# Editing a minibinder against bacterial shikimate kinase

Target, bacterial shikimate kinase: MTVYQLTEHIFLIGFMGVGKTSTARNLSRQLGVREYDTDRLIVQQQEREISAIFAQQGEEAFRQMETDLLDELKSYSPSIIACGGGMVLREENVRKMKEQGKILLLLAAPETIYEHVKDSTNRPLLAGRMNVGAIAELMGEREPRYQAAADLKVETDGMIPREVAEKVIGILRENGSVTVS

Starting minibinder: METEEERRERRRRRADMMLDLADSVEDQIGNPGDRERFLRMLELAAEVASGGDSESLYAEFLRVLNER

Structure prediction before any mutation:
Amino acid sequence: MTVYQLTEHIFLIGFMGVGKTSTARNLSRQLGVREYDTDRLIVQQQEREISAIFAQQGEEAFRQMETDLLDELKSYSPSIIACGGGMVLREENVRKMKEQGKILLLLAAPETIYEHVKDSTNRPLLAGRMNVGAIAELMGEREPRYQAAADLKVETDGMIPREVAEKVIGILRENGSVTVS
Amino acid sequence: METEEERRERRRRRADMMLDLADSVEDQIGNPGDRERFLRMLELAAEVASGGDSESLYAEFLRVLNER
């Protein structure tokens, strides 16, 4: 039986729908380490849904909670951390994340995202409301920030979550974030 | 008095916030109805970014988000 050790945090980032949560769970199971989700941790700590935090305290307060969480994570054992989509948009957060581990970007082709949206509707009018150009603009504003923040990148197209996790483990072993005892 | 550039930035910030809220519930989606709700949230964020009625669209977004 292979025993893995994670030597640092691995922060998963990527556009919504790329499979951050399923990949994190698969990595946790295969590596025998804890996994966390930054949005869930904040909800648990604040005892309020994120939408309520935004409504009651505003977006900047939530962004500061994300930054403060990164300080708290320094005391955690090396873990898999699935990050909210806005986490790497603040330069301070990127610095704090890199002090504690590696940022791993999960990539999917725009076609994969589009097929995800298209397959989910039985309403042609909804497809017309979902302007592909507007979605691409939202993704495009974030993509350079994701790419700039990432230490490691993994293309996920055509792979199931178990296969993505296996590929990630291989990369992490090569870079020293995962060792075999 | 809000300039045109400030209005565009406000719309952009609102759409980014909506995307982050949608992302925050992605890990809770386990059935087809939840997936449809998730995609509707993305659609509303895109409409805000495109210059739609930000307050009305955000109110609908919050309704969809809280409809578990």

All structures and binding effects described here are computed predictions, with no laboratory measurement behind them.

## D to N at position 27

Does removing this negative charge matter? Predicted binding is essentially unchanged, so the parent sequence stays. Binder D27 forms a salt bridge with target R40 but lies near the like charge of target D37. Attraction and repulsion may cancel, though the mutant's placement is too uncertain to confirm this.

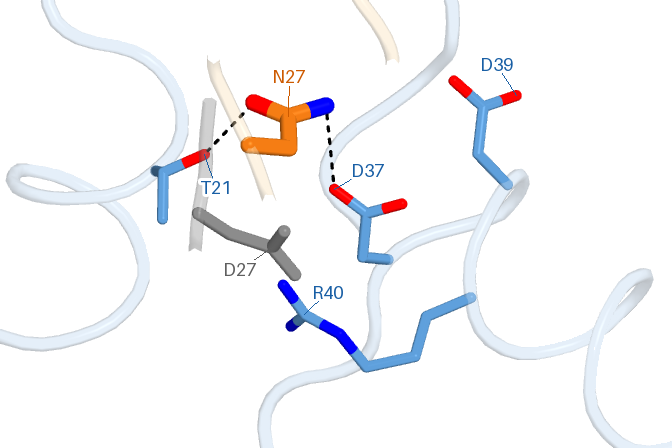
D to N at position 27, with the old side chain gray, the new one orange, and target T21, D37, D39 and R40 blue. These views use one predicted model apiece and draw its polar contacts as dashes; the text goes by what most predictions agree on, which may be fewer bonds.

## M to A at position 17, Q to K at position 28, A to V at position 49

What comes of trimming one side chain, charging another and enlarging a third? Predicted affinity increases greatly, and all three edits enter the parent sequence.

Binder K28 gains a salt bridge to target E49, where glutamine had no lasting contact. Binder V49 rests against target E137 and E141, whereas alanine only grazed target L138. The small A17 still meets target F54 and E59, as methionine did. The new contacts plausibly help, but no edit can be credited alone.

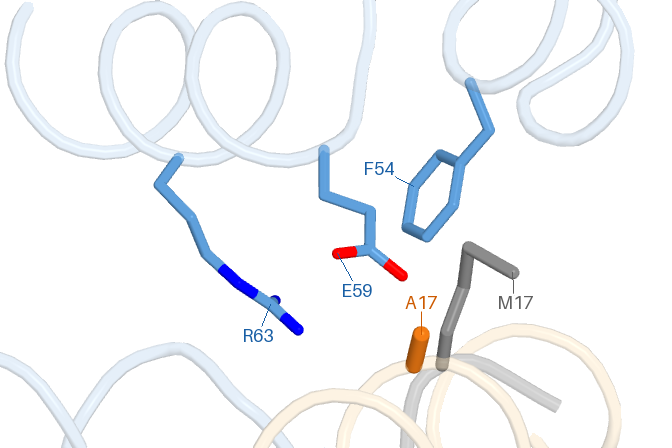
M to A at position 17, beside target F54, E59 and R63.

## E to Y at position 26

How does an aromatic ring fare in place of this first-helix acid? Predicted binding is improved, and Y26 is carried forward. The glutamate touched target M16 and hydrogen-bonded to the backbone of G17. Tyrosine lies against target G17 and V117 and bonds to the backbone of H116. It probably suits the site by spanning two stretches of the target with both a packing surface and a polar tip.

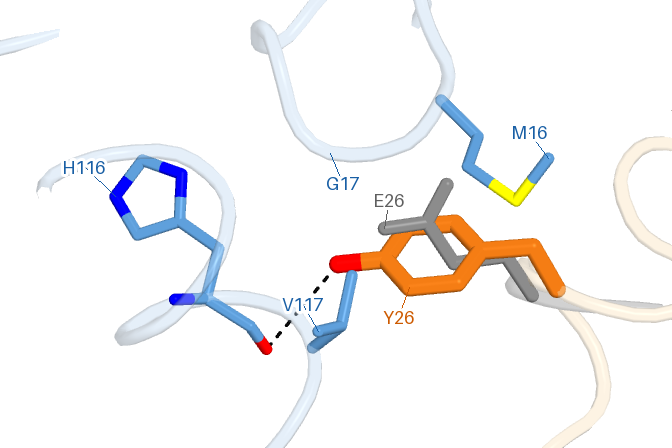
E to Y at position 26, among target M16, G17, H116 and V117.

## L to Q at position 19, D to H at position 20, S to K at position 50

What if two first-helix neighbors change along with position 50? The mutant ranks far lower and is dropped. Binder H20 hydrogen-bonds to target D39 and R63, but gives up aspartate's salt bridges to target R63 and R142. Polar Q19 loses leucine's contact with target F15. These losses probably outweigh binder K50 reaching target E137.

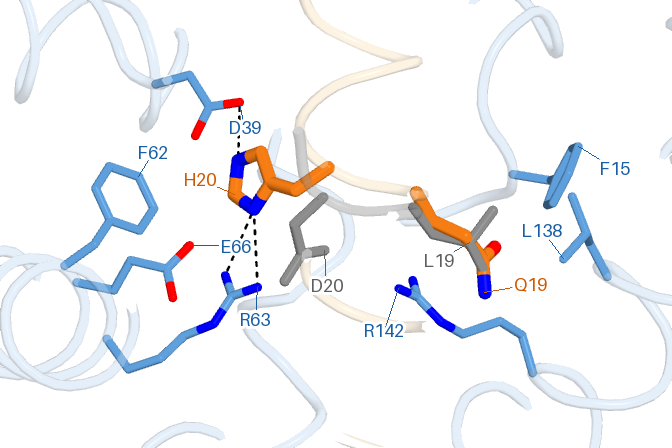
D to H at position 20 and L to Q at position 19, near target F15, D39, R63 and R142.

## D to Y at position 16, R to Y at position 35, A to V at position 46

Do two tyrosines and a valine suit these sites? Together they are computed to be strongly unfavorable. In the parent sequence, D16 pairs with target R142 and R145, R35 bonds to the backbone of target V117, and A46 touches target L138. The mutant cannot be placed reliably, so lost charge pairing and crowding are only possible explanations.

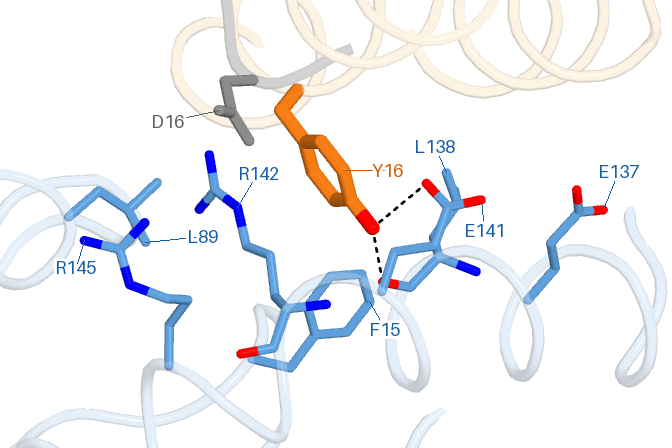
D to Y at position 16, with target L89, E141, R142 and R145.

## A to K at position 17, D to L at position 27, R to S at position 35

What happens when one charge is added and two are removed? Predicted affinity decreases. Binder K17 reaches target F54 and E59, but L27 cannot make aspartate's hydrogen bond to target T21. The short binder S35 touches target T121 and lacks arginine's bond to V117. The added packing apparently fails to replace those polar links.

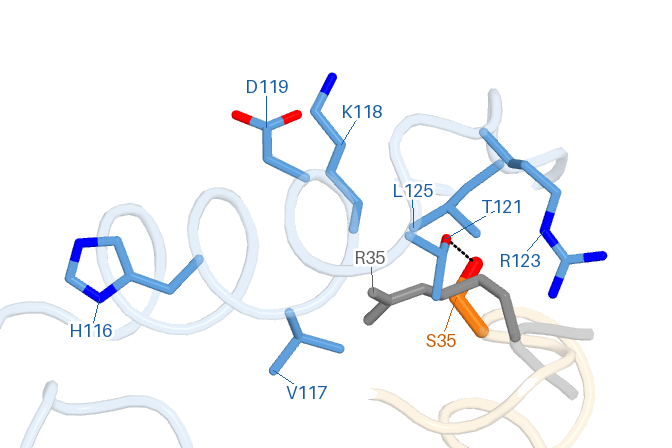
R to S at position 35, near target V117, D119 and T121.

## D to N at position 16, L to I at position 39, L to F at position 42

Are these chemically modest swaps interchangeable with the originals? The mutant is predicted to bind much more weakly. Binder N16 still hydrogen-bonds to target R142, but a neutral amide forms no salt bridges. Binder I39 leaves target V117 for T121, R123 and M130, while binder F42 adds target I135. Binder R35 also loses its bond to target V117, so either lost charge or a shifted second helix could be responsible.

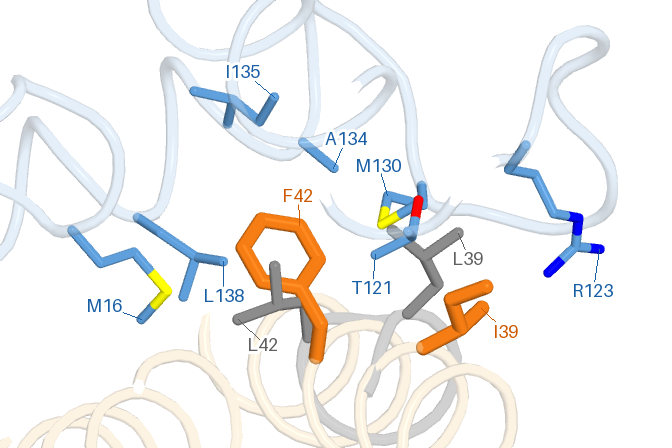
L to F at position 42 and L to I at position 39, with target M16, T121, M130 and I135.

## K to F at position 28, L to Y at position 39

How does a new ring on each of the first two helices perform? Predicted binding is reduced. Binder Y39 gains hydrogen bonds to the backbone of target V117 and D119, but F28 forfeits the salt bridge to target E49 and only brushes R40. New hydrogen bonds need not mean a net gain.

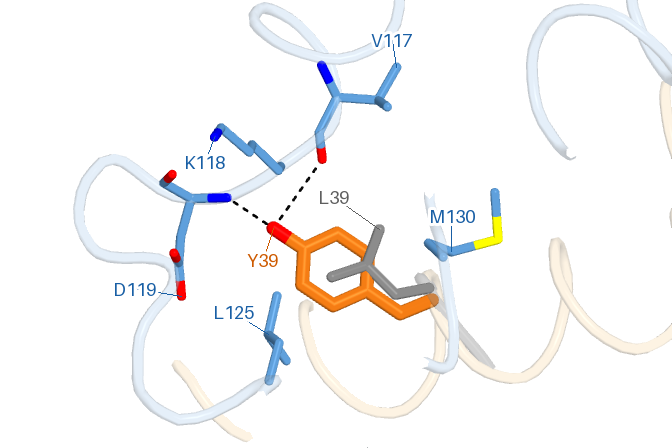
L to Y at position 39, beside target V117, K118 and D119.

## L to F at position 21, R to E at position 35

What does a charge reversal do alongside a larger nonpolar residue? Predicted affinity decreases sharply. Binder E35 loses arginine's contacts with target V117 and D119, perhaps repelled by the latter's negative charge. Binder F21 keeps target I50 and S51 but, despite its size, no longer meets F54.

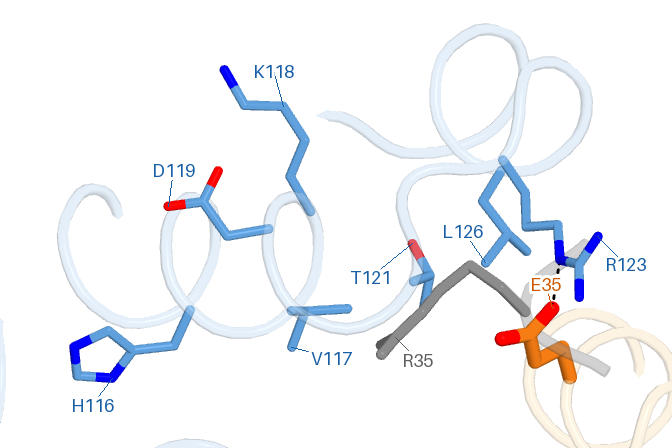
R to E at position 35, with target V117, D119, T121 and R123.

## P to L at position 32, R to Q at position 35

Can glutamine stand in for arginine when a nearby proline also changes? This mutant ranks lower. Binder Q35 touches target T121 instead of bonding to V117, and binder L32 loses proline's contact with target R123. Both edits may loosen the start of the second helix from the target.

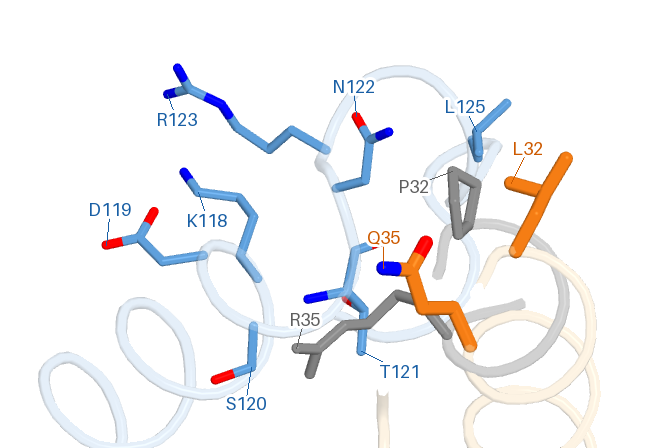
R to Q at position 35 and P to L at position 32, near target D119, T121, R123 and L125.

## A to Y at position 17, E to D at position 36, Y to F at position 58

What follows from one edit in each helix? Predicted binding is greatly reduced. Binder Y17 gains packing against target F54 and E59, binder D36 pairs with target R123, and F58 makes no stable contact. The unedited binder R35 loses its bond to target V117, but contacts at the edited sites do not explain the drop.

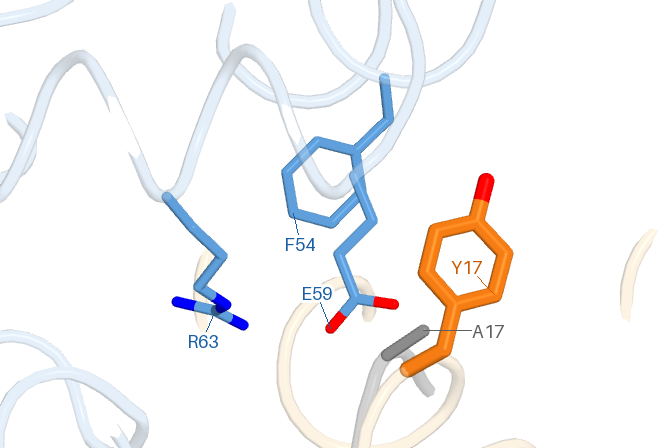
A to Y at position 17, beside target F54, E59 and R63.

## D to S at position 23, Y to H at position 58

Will smaller polar residues serve here? The pair is computed to be highly unfavorable. Binder S23 loses aspartate's salt bridge to target K20 and its hydrogen bond to the backbone of G85. Since binder Y58 hardly reached the target, position 23 is the likelier cause.

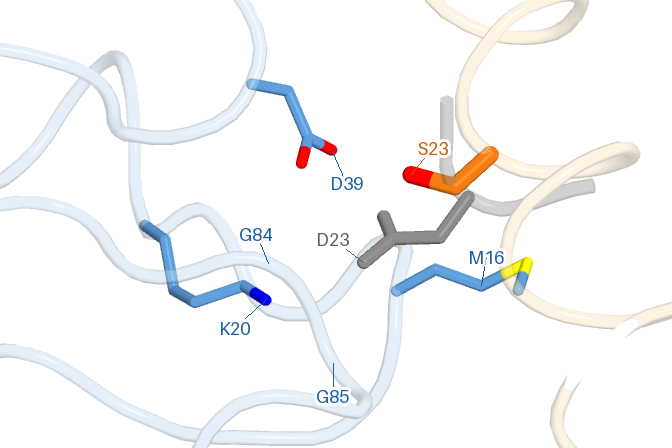
D to S at position 23, among target M16, K20, D39 and G85.

## M to H at position 1, R to Q at position 35, F to L at position 38

How does Q35 behave in different company? The mutant is predicted to bind more weakly. Binder Q35 touches target K118 and D119 but again lacks the bond to V117. Binder L38 keeps target V117 while losing the ring's contact with target M16. Position 1 has no persistent contact in either form.

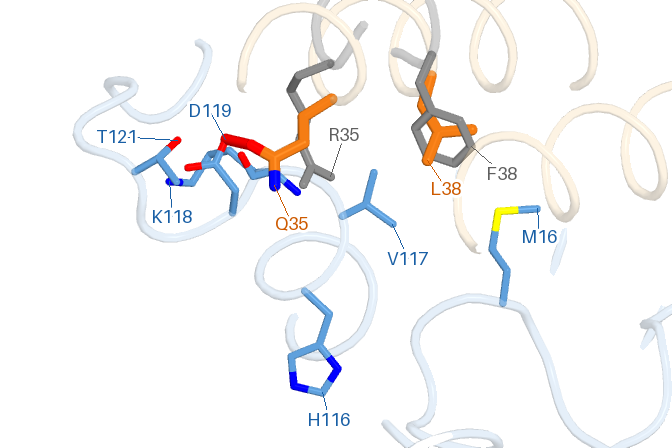
R to Q at position 35 and F to L at position 38, with target M16, V117, K118 and D119.

## L to I at position 21

Does the branching of this side chain count? Predicted binding is about unchanged, and the parent sequence retains leucine. Binder I21 keeps target S51 and F54 but loses I50, suggesting some tolerance for a nonpolar residue of equal size.

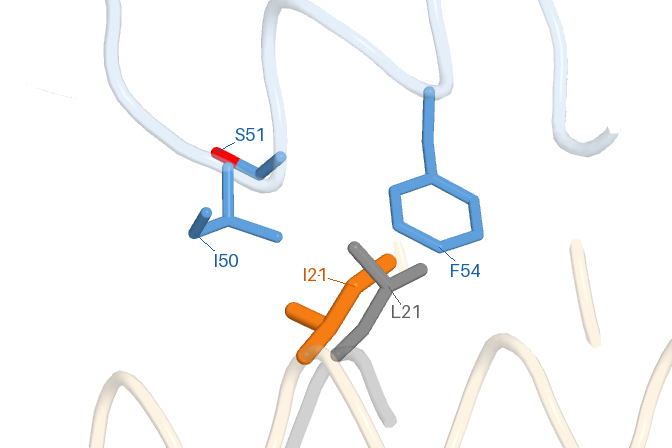
L to I at position 21, beside target I50, S51 and F54.

## E to A at position 43, S to R at position 50

What if the second helix becomes more positive? The mutant ranks higher, and both edits are kept. Binder R50 forms a salt bridge with target E137, which serine scarcely reached, while binder A43 preserves contact with target R129. The new charge pair is a plausible cause, although neither edit is tested alone.

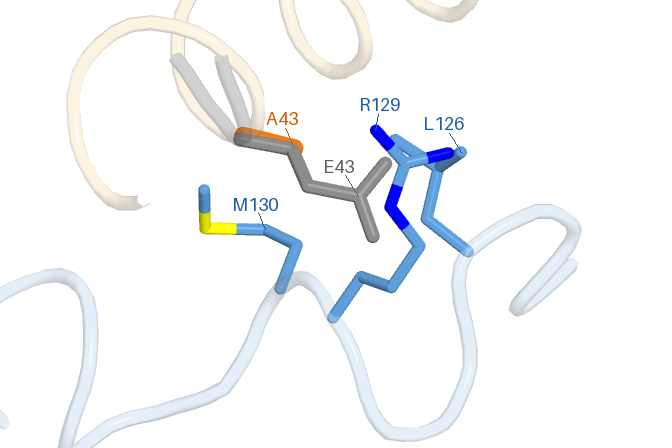
E to A at position 43, near target L126, R129 and M130.

## What this target wants from a binder

The best design, predicted to bind far more tightly than the start: METEEERRERRRRRADAMLDLADSVYDKIGNPGDRERFLRMLALAAEVVRGGDSESLYAEFLRVLNER

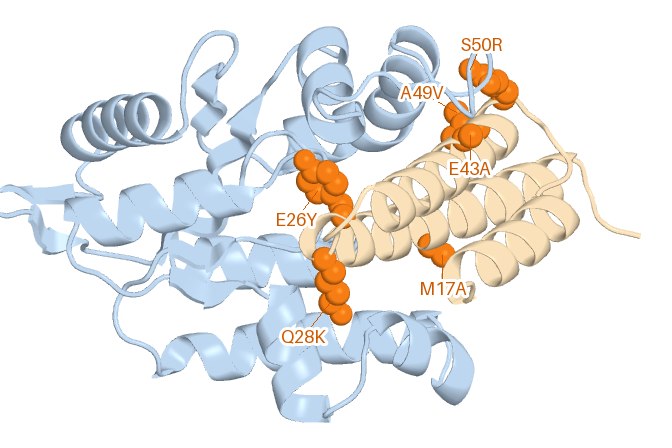
The final complex, with the target pale blue, the binder pale orange and side chains that differ from the start as orange spheres.

This design carries A17, Y26, K28, A43, V49 and R50. Of these, only Y26 is assessed on its own.

On the binder's first helix, the predictions favor acids facing the target's basic residues: D16 for target R142 and R145, D20 for target R63 and R142, and D23 for target K20. They also favor aliphatic residues at positions 19 and 21, tyrosine at 26, and a lysine at 28 to meet target E49.

On the second helix, they favor R35 bonded to the backbone of target V117, nonpolar F38, L39 and L42 against the target's M16 and V117 patch, and V49 and R50 beside target E137.

The predictions argue against neutralizing the three acids, replacing R35, or putting lysine or tyrosine at position 17. Every mutant that does so ranks lower, though each also carries other edits.